Target, a WYL domain-containing protein from an unclassified Nitrosospira: MFETIKQKNRTGPVPRRTDLETTLCEAIRSKTRIRLHYKNEGHFRTFEPYIIYESAGRILVAGVQIKDDSRTLSTSGWREFEVDWVNTILRIRETFRPDPEFSPFKAKFGTNVICVVDRI

Starting antibody Fv: VH: QVQLVQSGPEVKKPGTSMKISCKASGFTFADYDMQWVRQARGQRLEWIGWISRYGDETNYAQKFQERVTITRDMSTSTAYMELSSLRSEDTAVYYCAAENYLYNSSEYWGQGTLVTVSS VL: DIQMTQSPSSLSASVGDRVTITCRASQSIIVNLNWYQQKPGRAPKLLIYAANRLQSGVPSRFSGSGSGTDFTLTISSLQPEDFATYYCQQAYSFSLTFGQGTKLEIK

Predicted starting complex, target first:
């Protein structure tokens, strides 16, 4: 169910990007769609952020991708991004209703959840 | 050819209402949010409000909240803005704009409608 | 509301000059910042969206930069047709706001 989109060339410790975490948390809490530019790409993705969590020294944001501007075919589905590889974020007016099957209690999220969408 | 064509100029007395139309052509109307912006002579652009591309949600600047109604008619590809309880301070050029919802950017603009409010 | 402050309010420059206009937001708007050009008697025209992305059909001498609270519009080599008023607009909140405008006059 989960596909992690990671930058393959990163080999060292990753600095924590608290400015981006704050922006992502605001979008998570307001259930707001964002536009996300991932560092080595030349395009935006439309993304519904659900959860920020720490895993193995990395900060990840996970949620539902709605659109990948570089592709014409279906690209929707669950995605994860390393926050410190996010180049920029842009808010848009559209909101989302969280997937009722989402569970923040899955083992991969562990006990290091930084921010999670309210299901109600 | 993309166009937003607004209704013609109006002269109104204080206390009355005005309603401006904005007819879209040359693009898929249902794919754009619609914005309304005004500009008094020599003044900055002032945002009035917005209606979603689905027509199911509106948002208004607080200053206009009690006096403005924005609607859209999907069958005629036309957006409308009505401002009630007009005052002389409402004298301005009123613009509609089609907003790209992926960036919240106003890509297409109407030609503007001058509304003059005087006794 | 998020206040947008432009600087300068007006400036004069010669054809060929590099022109820089700044815009400051009262709180972070990340990259939700648009730039518009408006000539007298005409509707605004979108130049730059998402702080630094050039709208289709806009000459490449226009560029934008910045994120957070501080943004810049640059015209790399001013042309006679660039005489206009320039507005920044935050598009971060549902209640949009414009800067007060920068009037660019050609010497």
């Amino acid at each position: 169910m989960f596909e992690t989109i990671k930058q393959k060339n990163r080999t060292g410790p990753v600095p924590r990007r608290t400015d981006l975490e704050t922006t992502l948390c605001e979008a998570i809490r307001s259930k707001t769609r964002i536009r996300l530019h991932y560092k080595n790409e030349g395009h935006f993705r439309t993304f519904e952020p659900y959860i920020i969590y720490e895993s193995a020294g990395r900060i990840l944001v996970a949620g539902v991708q709605i659109k990948d501007d570089s592709r014409t075919l279906s690209t929707s589905g669950w995605r994860e991004f390393e926050v410190d590889w996010v180049n920029t974020i842009l808010r848009i007016r559209e909101t989302f209703r969280p997937d009722p099957e989402f569970s923040p209690f899955k083992a991969k999220f562990g006990t290091n959840v930084i921010c999670v969408v309210d299901r109600i | 050819q993309v166009q937003l064509v607004q209704s013609g100029p109006e002269v109104k007395k204080p206390g009355t209402s005005m309603k401006i139309s904005c007819k879209a052509s040359g693009f898929t109307f249902a794919d754009y949010d619609m914005q309304w912006v005004r500009q008094a002579r020599g003044q900055r652009l002032e945002w009035i409000g917005w209606i979603s591309r689905y027509g199911d949600e509106t948002n208004y600047a607080q200053k206009f909240q009690e006096r403005v109604t924005i609607t859209r008619d999907m069958s005629t590809s036309t957006a409308y803005m009505e401002l009630s309880s007009l005052r002389s301070e409402d004298t301005a050029v009123y613009y509609c704009a089609a907003e790209n919802y992926l960036y919240n950017s106003s890509e297409y603009w109407g030609q503007g409608t001058l509304v003059t409010v005087s006794s | 509301d998020i206040q947008m402050t432009q600087s300068p309010s007006s400036l004069s420059a010669s054809v060929g000059d590099r022109v820089t206009i700044t815009c400051r937001a009262s709180q972070s708007i990340i990259v939700n910042l648009n730039w518009y050009q408006q000539k007298p008697g005409r509707a605004p025209k979108l130049l730059i969206y998402a702080a630094n992305r050039l709208q289709s059909g806009v000459p490449s001498r226009f560029s934008g930069s910045g994120s957070g609270t501080d943004f810049t519009l640059t015209i790399s080599s001013l042309q006679p047709e660039d005489f206009a008023t320039y507005y920044c607009q935050q598009a971060y909140s549902f209640s949009l706001t414009f800067g007060q405008g920068t009037k660019l006059e050609i010497k």

The site centres on the target's stretch from Thr88 to Thr95, which runs from a strand into a loop. Around it lie strand residue Arg35, loop residue Phe44, and a helix carrying Thr23 and Glu26. Antibody residues take the prefix H: or L: and are numbered sequentially along each chain; residues without a prefix are the target's.

At the start, the light chain covers Thr88 to Arg91 and reaches the helix, while CDR-H3 lies against Arg35 and Phe44. Both chains meet at Arg93, which pairs with H:Glu99 and packs against H:Trp50, L:Phe94 and L:Leu96. Next door, Glu94 pairs with H:Arg53.

Nothing here is measured: the structures are predictions, and each effect on binding is a computed judgement of the modelled interface. Every trial is built on, and compared with, the best design so far, which I call the baseline.

The first trial combines H:E99W and H:L102Y, and as a result predicted affinity falls sharply. In the baseline these CDR-H3 residues each engage an arginine: H:Glu99 forms its salt bridge with Arg93, and H:Leu102 packs on Arg35 and hydrogen-bonds to it through the backbone. The variant has no reliable pose, so I cannot describe new contacts. Trading an acid for a bulky indole beside Arg93 is a plausible cause, though the tyrosine may contribute.

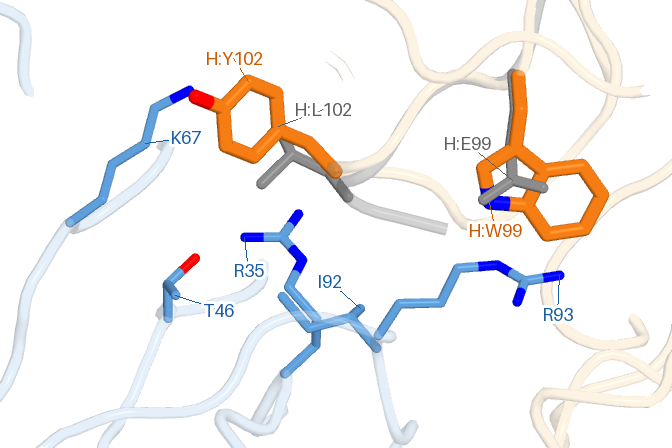
H:E99W and H:L102Y overlaid on the baseline pose near Arg35, Ile92 and Arg93, with old side chains in gray, new ones in orange and target residues in blue. In every panel, a dashed line is a polar contact in that particular model; the text counts only contacts that most of the models share.

Binding is next evaluated for L:Y92H with L:F94L, which are predicted to hurt it badly. In CDR-L3, L:Tyr92 hydrogen-bonds to Glu26 and Arg91 and packs on the latter, while L:Phe94 lies against Arg93. The variant cannot be placed with confidence. Both replacements are smaller, and I suspect they offer too little surface to the long arginine side chains. The starting design remains the baseline.

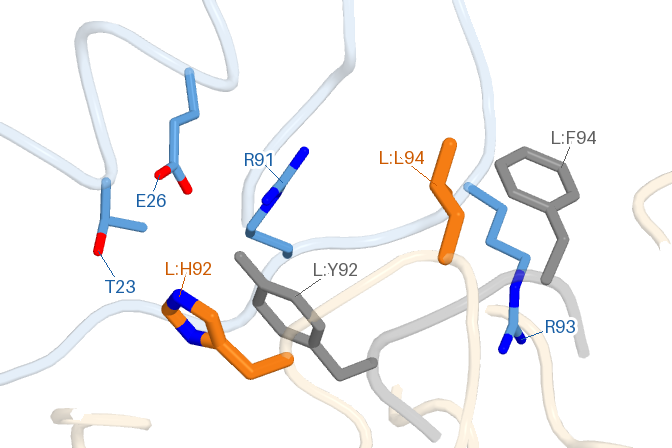
L:Y92H and L:F94L overlaid on the baseline pose, with Thr23, Glu26, Arg91 and Arg93.

Predicted affinity for the H:D31E, H:E57R variant goes up. Position 31 in CDR-H1 makes no stable contact as either acid. H:Glu57 in CDR-H2 makes none either, but the arginine replacing it hydrogen-bonds to the backbone of Arg93. That long reach to the main chain is the likeliest explanation, although the substitutions are not tested apart. Across the interface, L:Ala50 takes over packing on Leu90 from L:Ile30. Both substitutions enter the baseline.

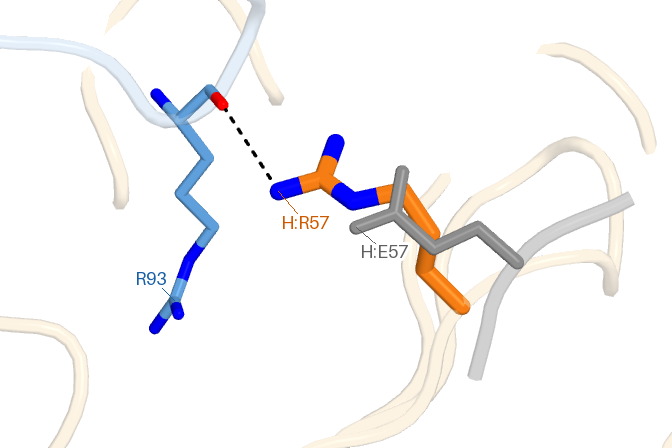
H:E57R beside the target's Arg93.

The modelled consequence of H:L102K with L:I30P is essentially preserved binding. H:Lys102 keeps the leucine's packing and backbone hydrogen bond with Arg35, as one might expect, since that bond needs no particular side chain and lysine has an aliphatic stem. In CDR-L1, proline keeps the contacts of L:Ile30 with Thr23 and Ile89 but gives up Asp19 and Leu20, and L:Ala50 leaves Leu90. Those contacts seem dispensable, but with no gain the baseline stays.

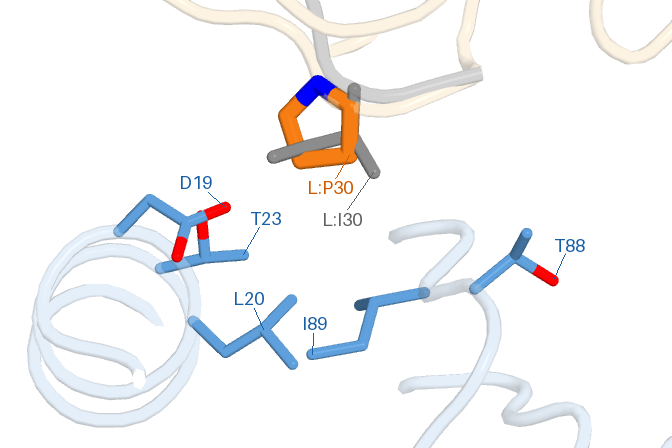
L:I30P with Asp19, Leu20, Thr23, Thr88 and Ile89.

For H:N104Q with L:A91T, the prediction is stronger binding. H:Asn104 in CDR-H3 hydrogen-bonds to the backbone of Arg91. Glutamine, a methylene longer, bonds to the backbone of Arg93 instead and packs on Ile92 and Arg93, and H:Asp33 gains a salt bridge with Arg93. In CDR-L3, L:Ala91 only grazes Arg91, and the threonine has no consistent contact. The visible gains are on the heavy chain, but an indirect contribution from the threonine is possible. Both are carried forward.

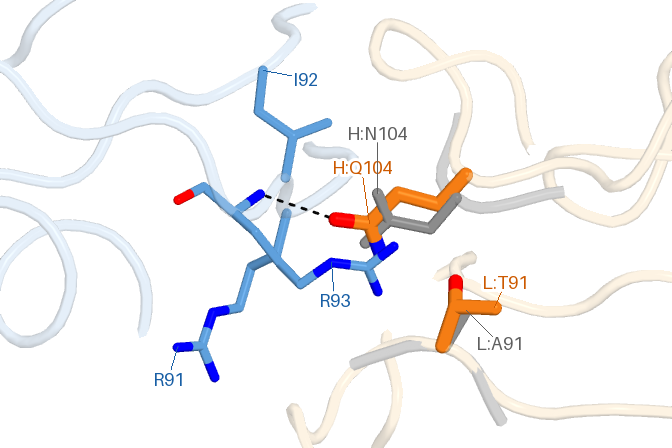
H:N104Q and L:A91T alongside Arg91, Ile92 and Arg93.

With L:N32D and L:Y92M, predicted binding weakens drastically. L:Asn32 in CDR-L1 packs on Leu90 and Arg91 and hydrogen-bonds to the Arg91 backbone, while L:Tyr92 packs on Arg91 and bonds to Glu26. No credible pose emerges for the variant. Aspartate lacks the amide's hydrogen-bond donor and would put a charge beside Leu90, and methionine has neither ring nor hydroxyl. Either change could be responsible, and neither is kept.

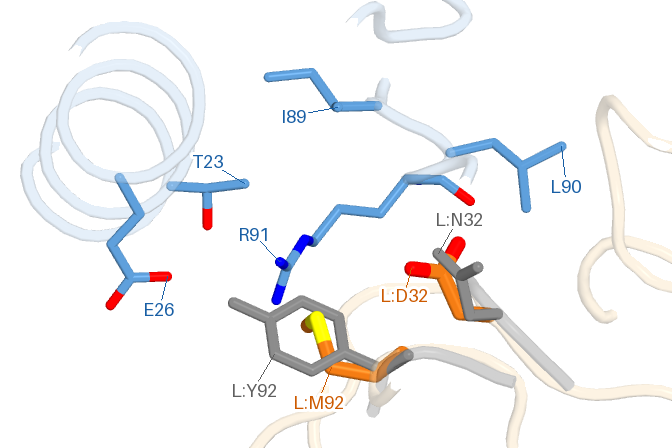
L:N32D and L:Y92M overlaid on the baseline pose, with Thr23, Glu26, Ile89, Leu90 and Arg91.

After L:R53V and L:Y92W, computed affinity roughly holds. Valine loses the packing that L:Arg53 in CDR-L2 makes on Phe44. L:Trp92 gives up the hydrogen bond to Glu26, but it packs on Thr23 and Arg91 and bonds to Arg91 through its own backbone. I infer that the Glu26 bond can be spared when a large ring supplies other contacts. The baseline is unchanged.

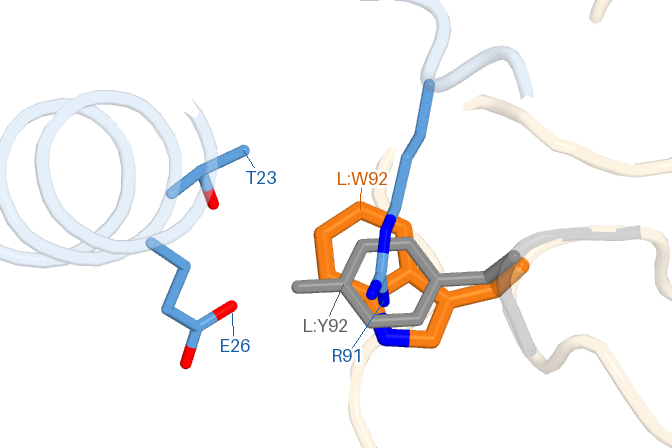
L:Y92W with Thr23, Glu26 and Arg91.

Evaluated together, L:I30T and L:V31I are predicted to help binding. L:Ile30 packs on Thr23 and Ile89, whereas threonine stays on Thr23 and hydrogen-bonds to the Ile89 backbone. L:Val31 covers Thr88 and Leu90, and the larger isoleucine extends that to Phe44 and Ile89. L:Phe94 also picks up Thr32. The pair appears to suit this strand, with a polar group for its exposed backbone and a hydrocarbon for the greasy patch beside it. Both join the baseline.

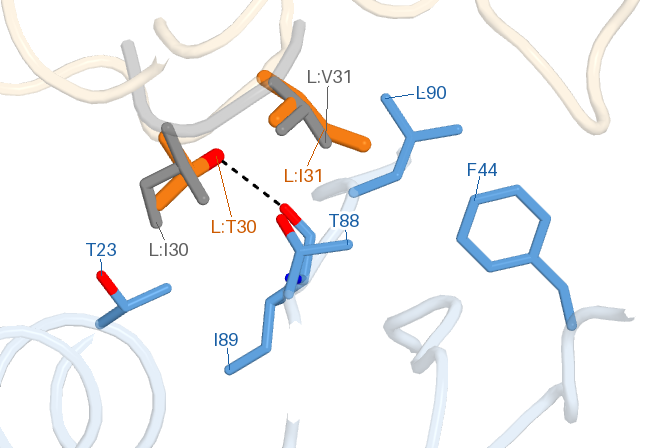
L:I30T and L:V31I against Thr23, Phe44, Thr88, Ile89 and Leu90.

Predicted affinity for the H:Y54G, L:R53I variant stays about the same. Position 54 in CDR-H2 has no lasting contact as tyrosine or glycine. L:Ile53 merely brushes Phe44, where the arginine packs on it, and L:Tyr92 adds a backbone hydrogen bond to Arg91. As with valine earlier, the contact from L:Arg53 looks peripheral. Neither substitution is adopted.

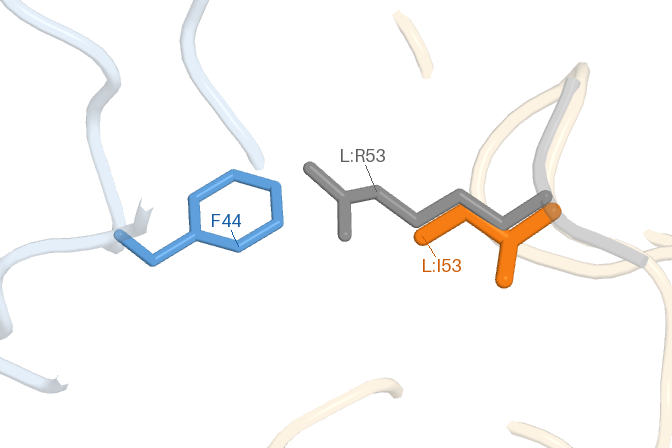
L:R53I next to Phe44.

The expected consequence of H:Y103G with H:Q104N is weakened binding. H:Tyr103 hydrogen-bonds to Arg35 and packs on Phe44; glycine does neither and only skims Leu90. H:Gln104, which in this baseline bonds to the backbone at both Arg91 and Arg93, gives way to an asparagine that retains Arg91 and Ile92 but not Arg93. The H:Asp33 salt bridge and the L:Phe94 contact with Thr32 also go, while L:Ala50 gains Leu90 and L:Leu96 gains Arg93. Removing the ring probably costs packing, and glycine may loosen the loop. The baseline stands.

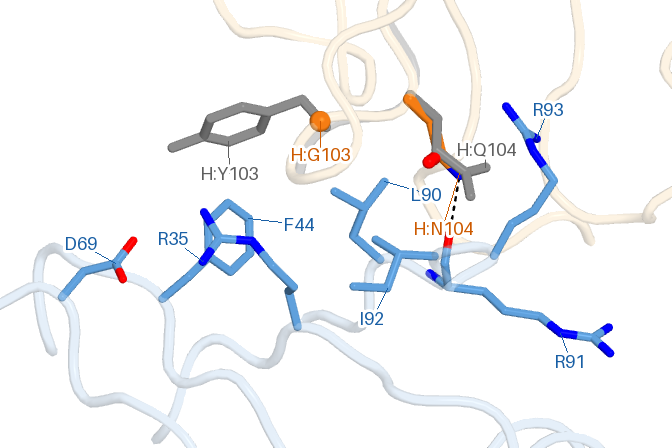
H:Y103G and H:Q104N with Arg35, Phe44, Leu90, Arg91, Ile92 and Arg93.

The computed verdict on H:E99Y with L:I31D is much weaker binding. The tyrosine removes the charge that pairs with Arg93, and the aspartate puts a carboxylate where L:Ile31 covers Phe44, Thr88, Ile89 and Leu90. The model finds no dependable pose. Both changes look chemically unfavourable, so I cannot apportion the loss, and both are discarded.

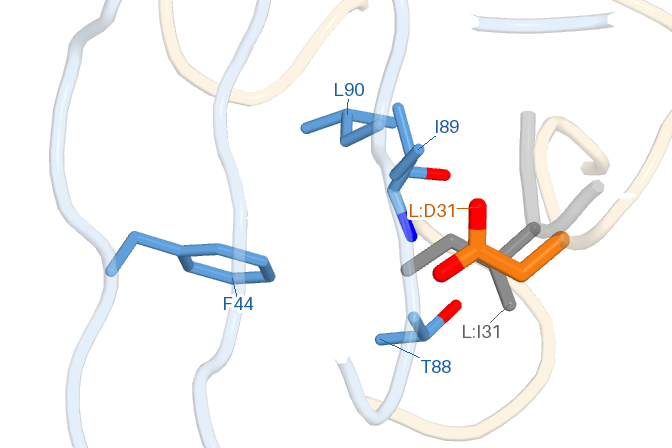
L:I31D overlaid on the baseline pose, with Phe44, Thr88, Ile89 and Leu90.

With L:I31T and L:Y92F, modelled binding weakens. L:Thr31 keeps Thr88 and hydrogen-bonds to the Ile89 backbone, but abandons Phe44 and Leu90. L:Phe92 still packs on Arg91, yet loses Thr23 and the bond to Glu26, without the compensation tryptophan offered. L:Phe94 leaves Thr32 too. Elsewhere H:Tyr103 bonds to Asp69, L:Ala50 meets Leu90, and H:Asp33 no longer sits close to the like-charged Glu94. These gains apparently fail to repay the thinner light-chain packing, and the baseline is retained.

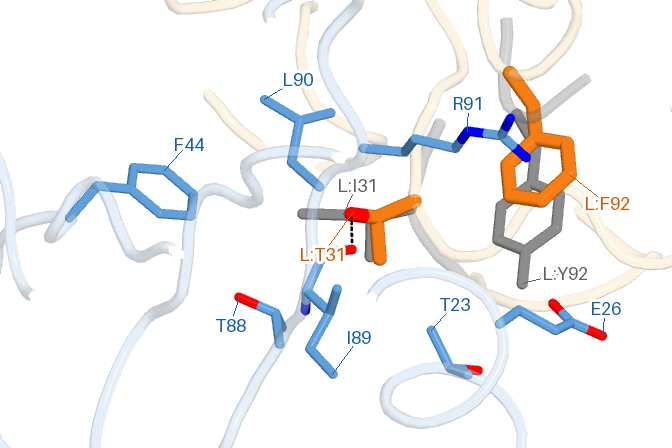
L:I31T and L:Y92F among Thr23, Glu26, Phe44 and Thr88 to Arg91.

When H:Q104N and L:I31V restore two starting residues, predicted affinity more or less holds. H:Asn104 packs on Arg93 but loses Ile92 and the backbone hydrogen bonds, and L:Val31 retreats to Thr88 and Leu90. Meanwhile L:Tyr92 adds hydrogen bonds to Thr23 and Arg91, and L:Phe94 packs on Arg91. So neither glutamine nor isoleucine seems essential, and their partner substitutions may account for some of the earlier gains. The result also points to H:Y103G as the costlier half of its pair. The baseline does not change.

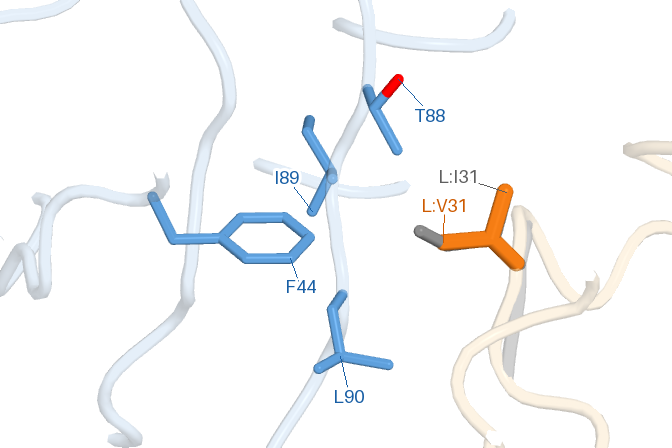
L:I31V with Phe44, Thr88, Ile89 and Leu90.

Binding is then evaluated for L:N52S with L:T91A, which are predicted to hurt it severely. Position 52 in CDR-L2 makes no stable contact before or after, and position 91 only grazes Arg91 either way. H:Gln104 shifts its hydrogen bond from the backbone of Arg93 to the side chain, and L:Ile31 loses Ile89. Such modest changes do not explain so large a drop. An effect on loop conformation is conceivable, and the baseline keeps L:Asn52 and L:Thr91.

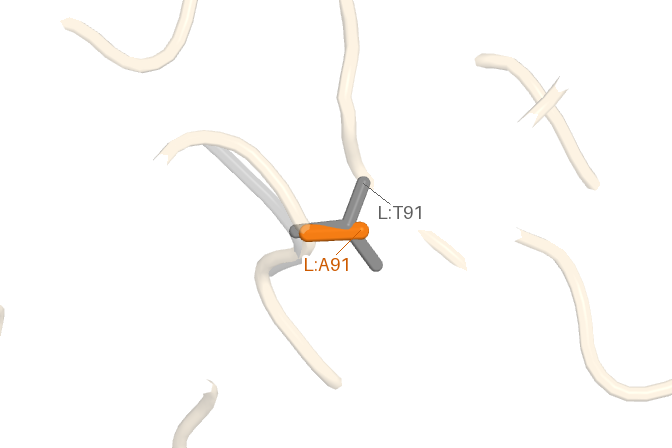
L:T91A, with no target residue near enough to be drawn.

Predicted affinity for the H:E99Q, H:L102R variant goes down steeply. H:Gln99 makes no consistent contact in place of the salt bridge to Arg93, and the antibody docks differently. H:Arg102 leaves Arg35 for the target's Tyr50, Val64, Trp78, Arg97 and Asp99, contacts that belong to this other pose. Lysine is tolerated at 102, so positive charge alone is an unlikely cause. I suspect the lost acid, since every variant lacking H:Glu99 fares badly, though each carries a second substitution. This one is also set aside.

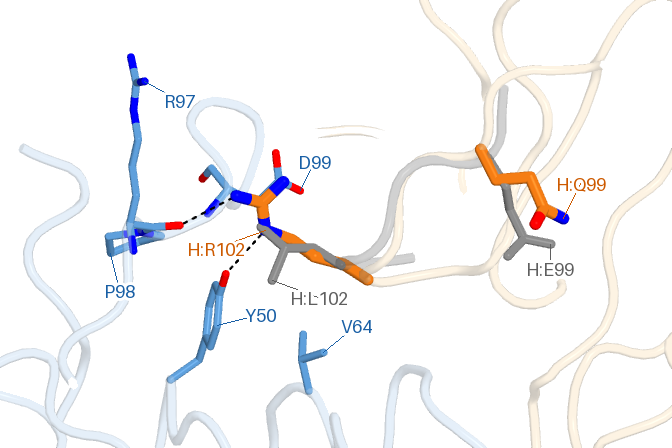
H:E99Q and H:L102R, with the baseline antibody overlaid on the variant's pose, near the target's Tyr50, Val64, Arg97, Pro98 and Asp99.

The computed consequence of H:D33T with H:Q104K is greatly weakened binding. H:Asp33 in CDR-H1 forms a salt bridge with Arg93, despite lying near Glu94, and H:Gln104 bonds to the backbone at Arg91 and Arg93. The variant yields no trustworthy pose. Removing an acid and adding a base both make the surroundings of Arg93 more positive, which probably disfavours it.

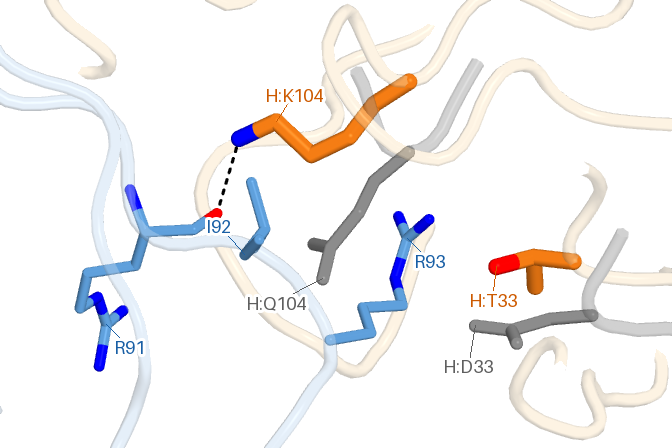
H:D33T and H:Q104K beside Arg91, Ile92 and Arg93.

The best design overall is therefore the baseline reached in the eighth trial, carrying H:D31E, H:E57R, H:N104Q, L:I30T, L:V31I and L:A91T. Its interface is modelled with confidence, and it is predicted to bind far better than the starting antibody.

Final sequence: VH: QVQLVQSGPEVKKPGTSMKISCKASGFTFAEYDMQWVRQARGQRLEWIGWISRYGDRTNYAQKFQERVTITRDMSTSTAYMELSSLRSEDTAVYYCAAENYLYQSSEYWGQGTLVTVSS VL: DIQMTQSPSSLSASVGDRVTITCRASQSITINLNWYQQKPGRAPKLLIYAANRLQSGVPSRFSGSGSGTDFTLTISSLQPEDFATYYCQQTYSFSLTFGQGTKLEIK

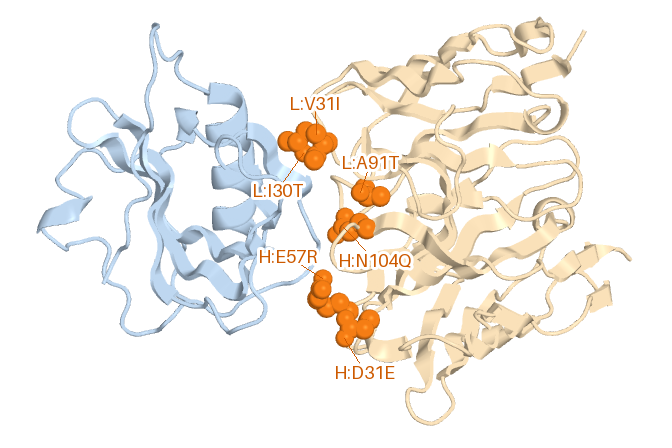
The final complex, with the target in pale blue, the antibody in pale orange and the side chains that differ from the start as orange spheres.

What the predictions favour, above all, is a binder that accommodates Arg93: acids at H:99 and H:33 for its charge, and aromatics at H:50 and L:94 along its side chain. They also favour hydrogen-bond partners for the exposed backbone from Ile89 to Arg93, supplied here by L:Thr30, L:Asn32, H:Arg57 and an amide at H:104. The patch around Phe44 and Leu90 prefers isoleucine or valine at L:31, with tyrosine at H:103 spanning Phe44 and Arg35. Against Arg91 and the helix, L:92 does best as tyrosine or tryptophan.

There is latitude at H:54 and L:53, and H:102 accepts leucine or lysine, while L:Asn52 and L:Thr91 are best left alone despite their lack of firm contacts. Because substitutions come in pairs, these preferences are inferences. The predictions argue against removing the acids around Arg93, adding lysine at H:104, placing carboxylates beside Leu90, and shrinking the aromatics at H:103, L:92 and L:94.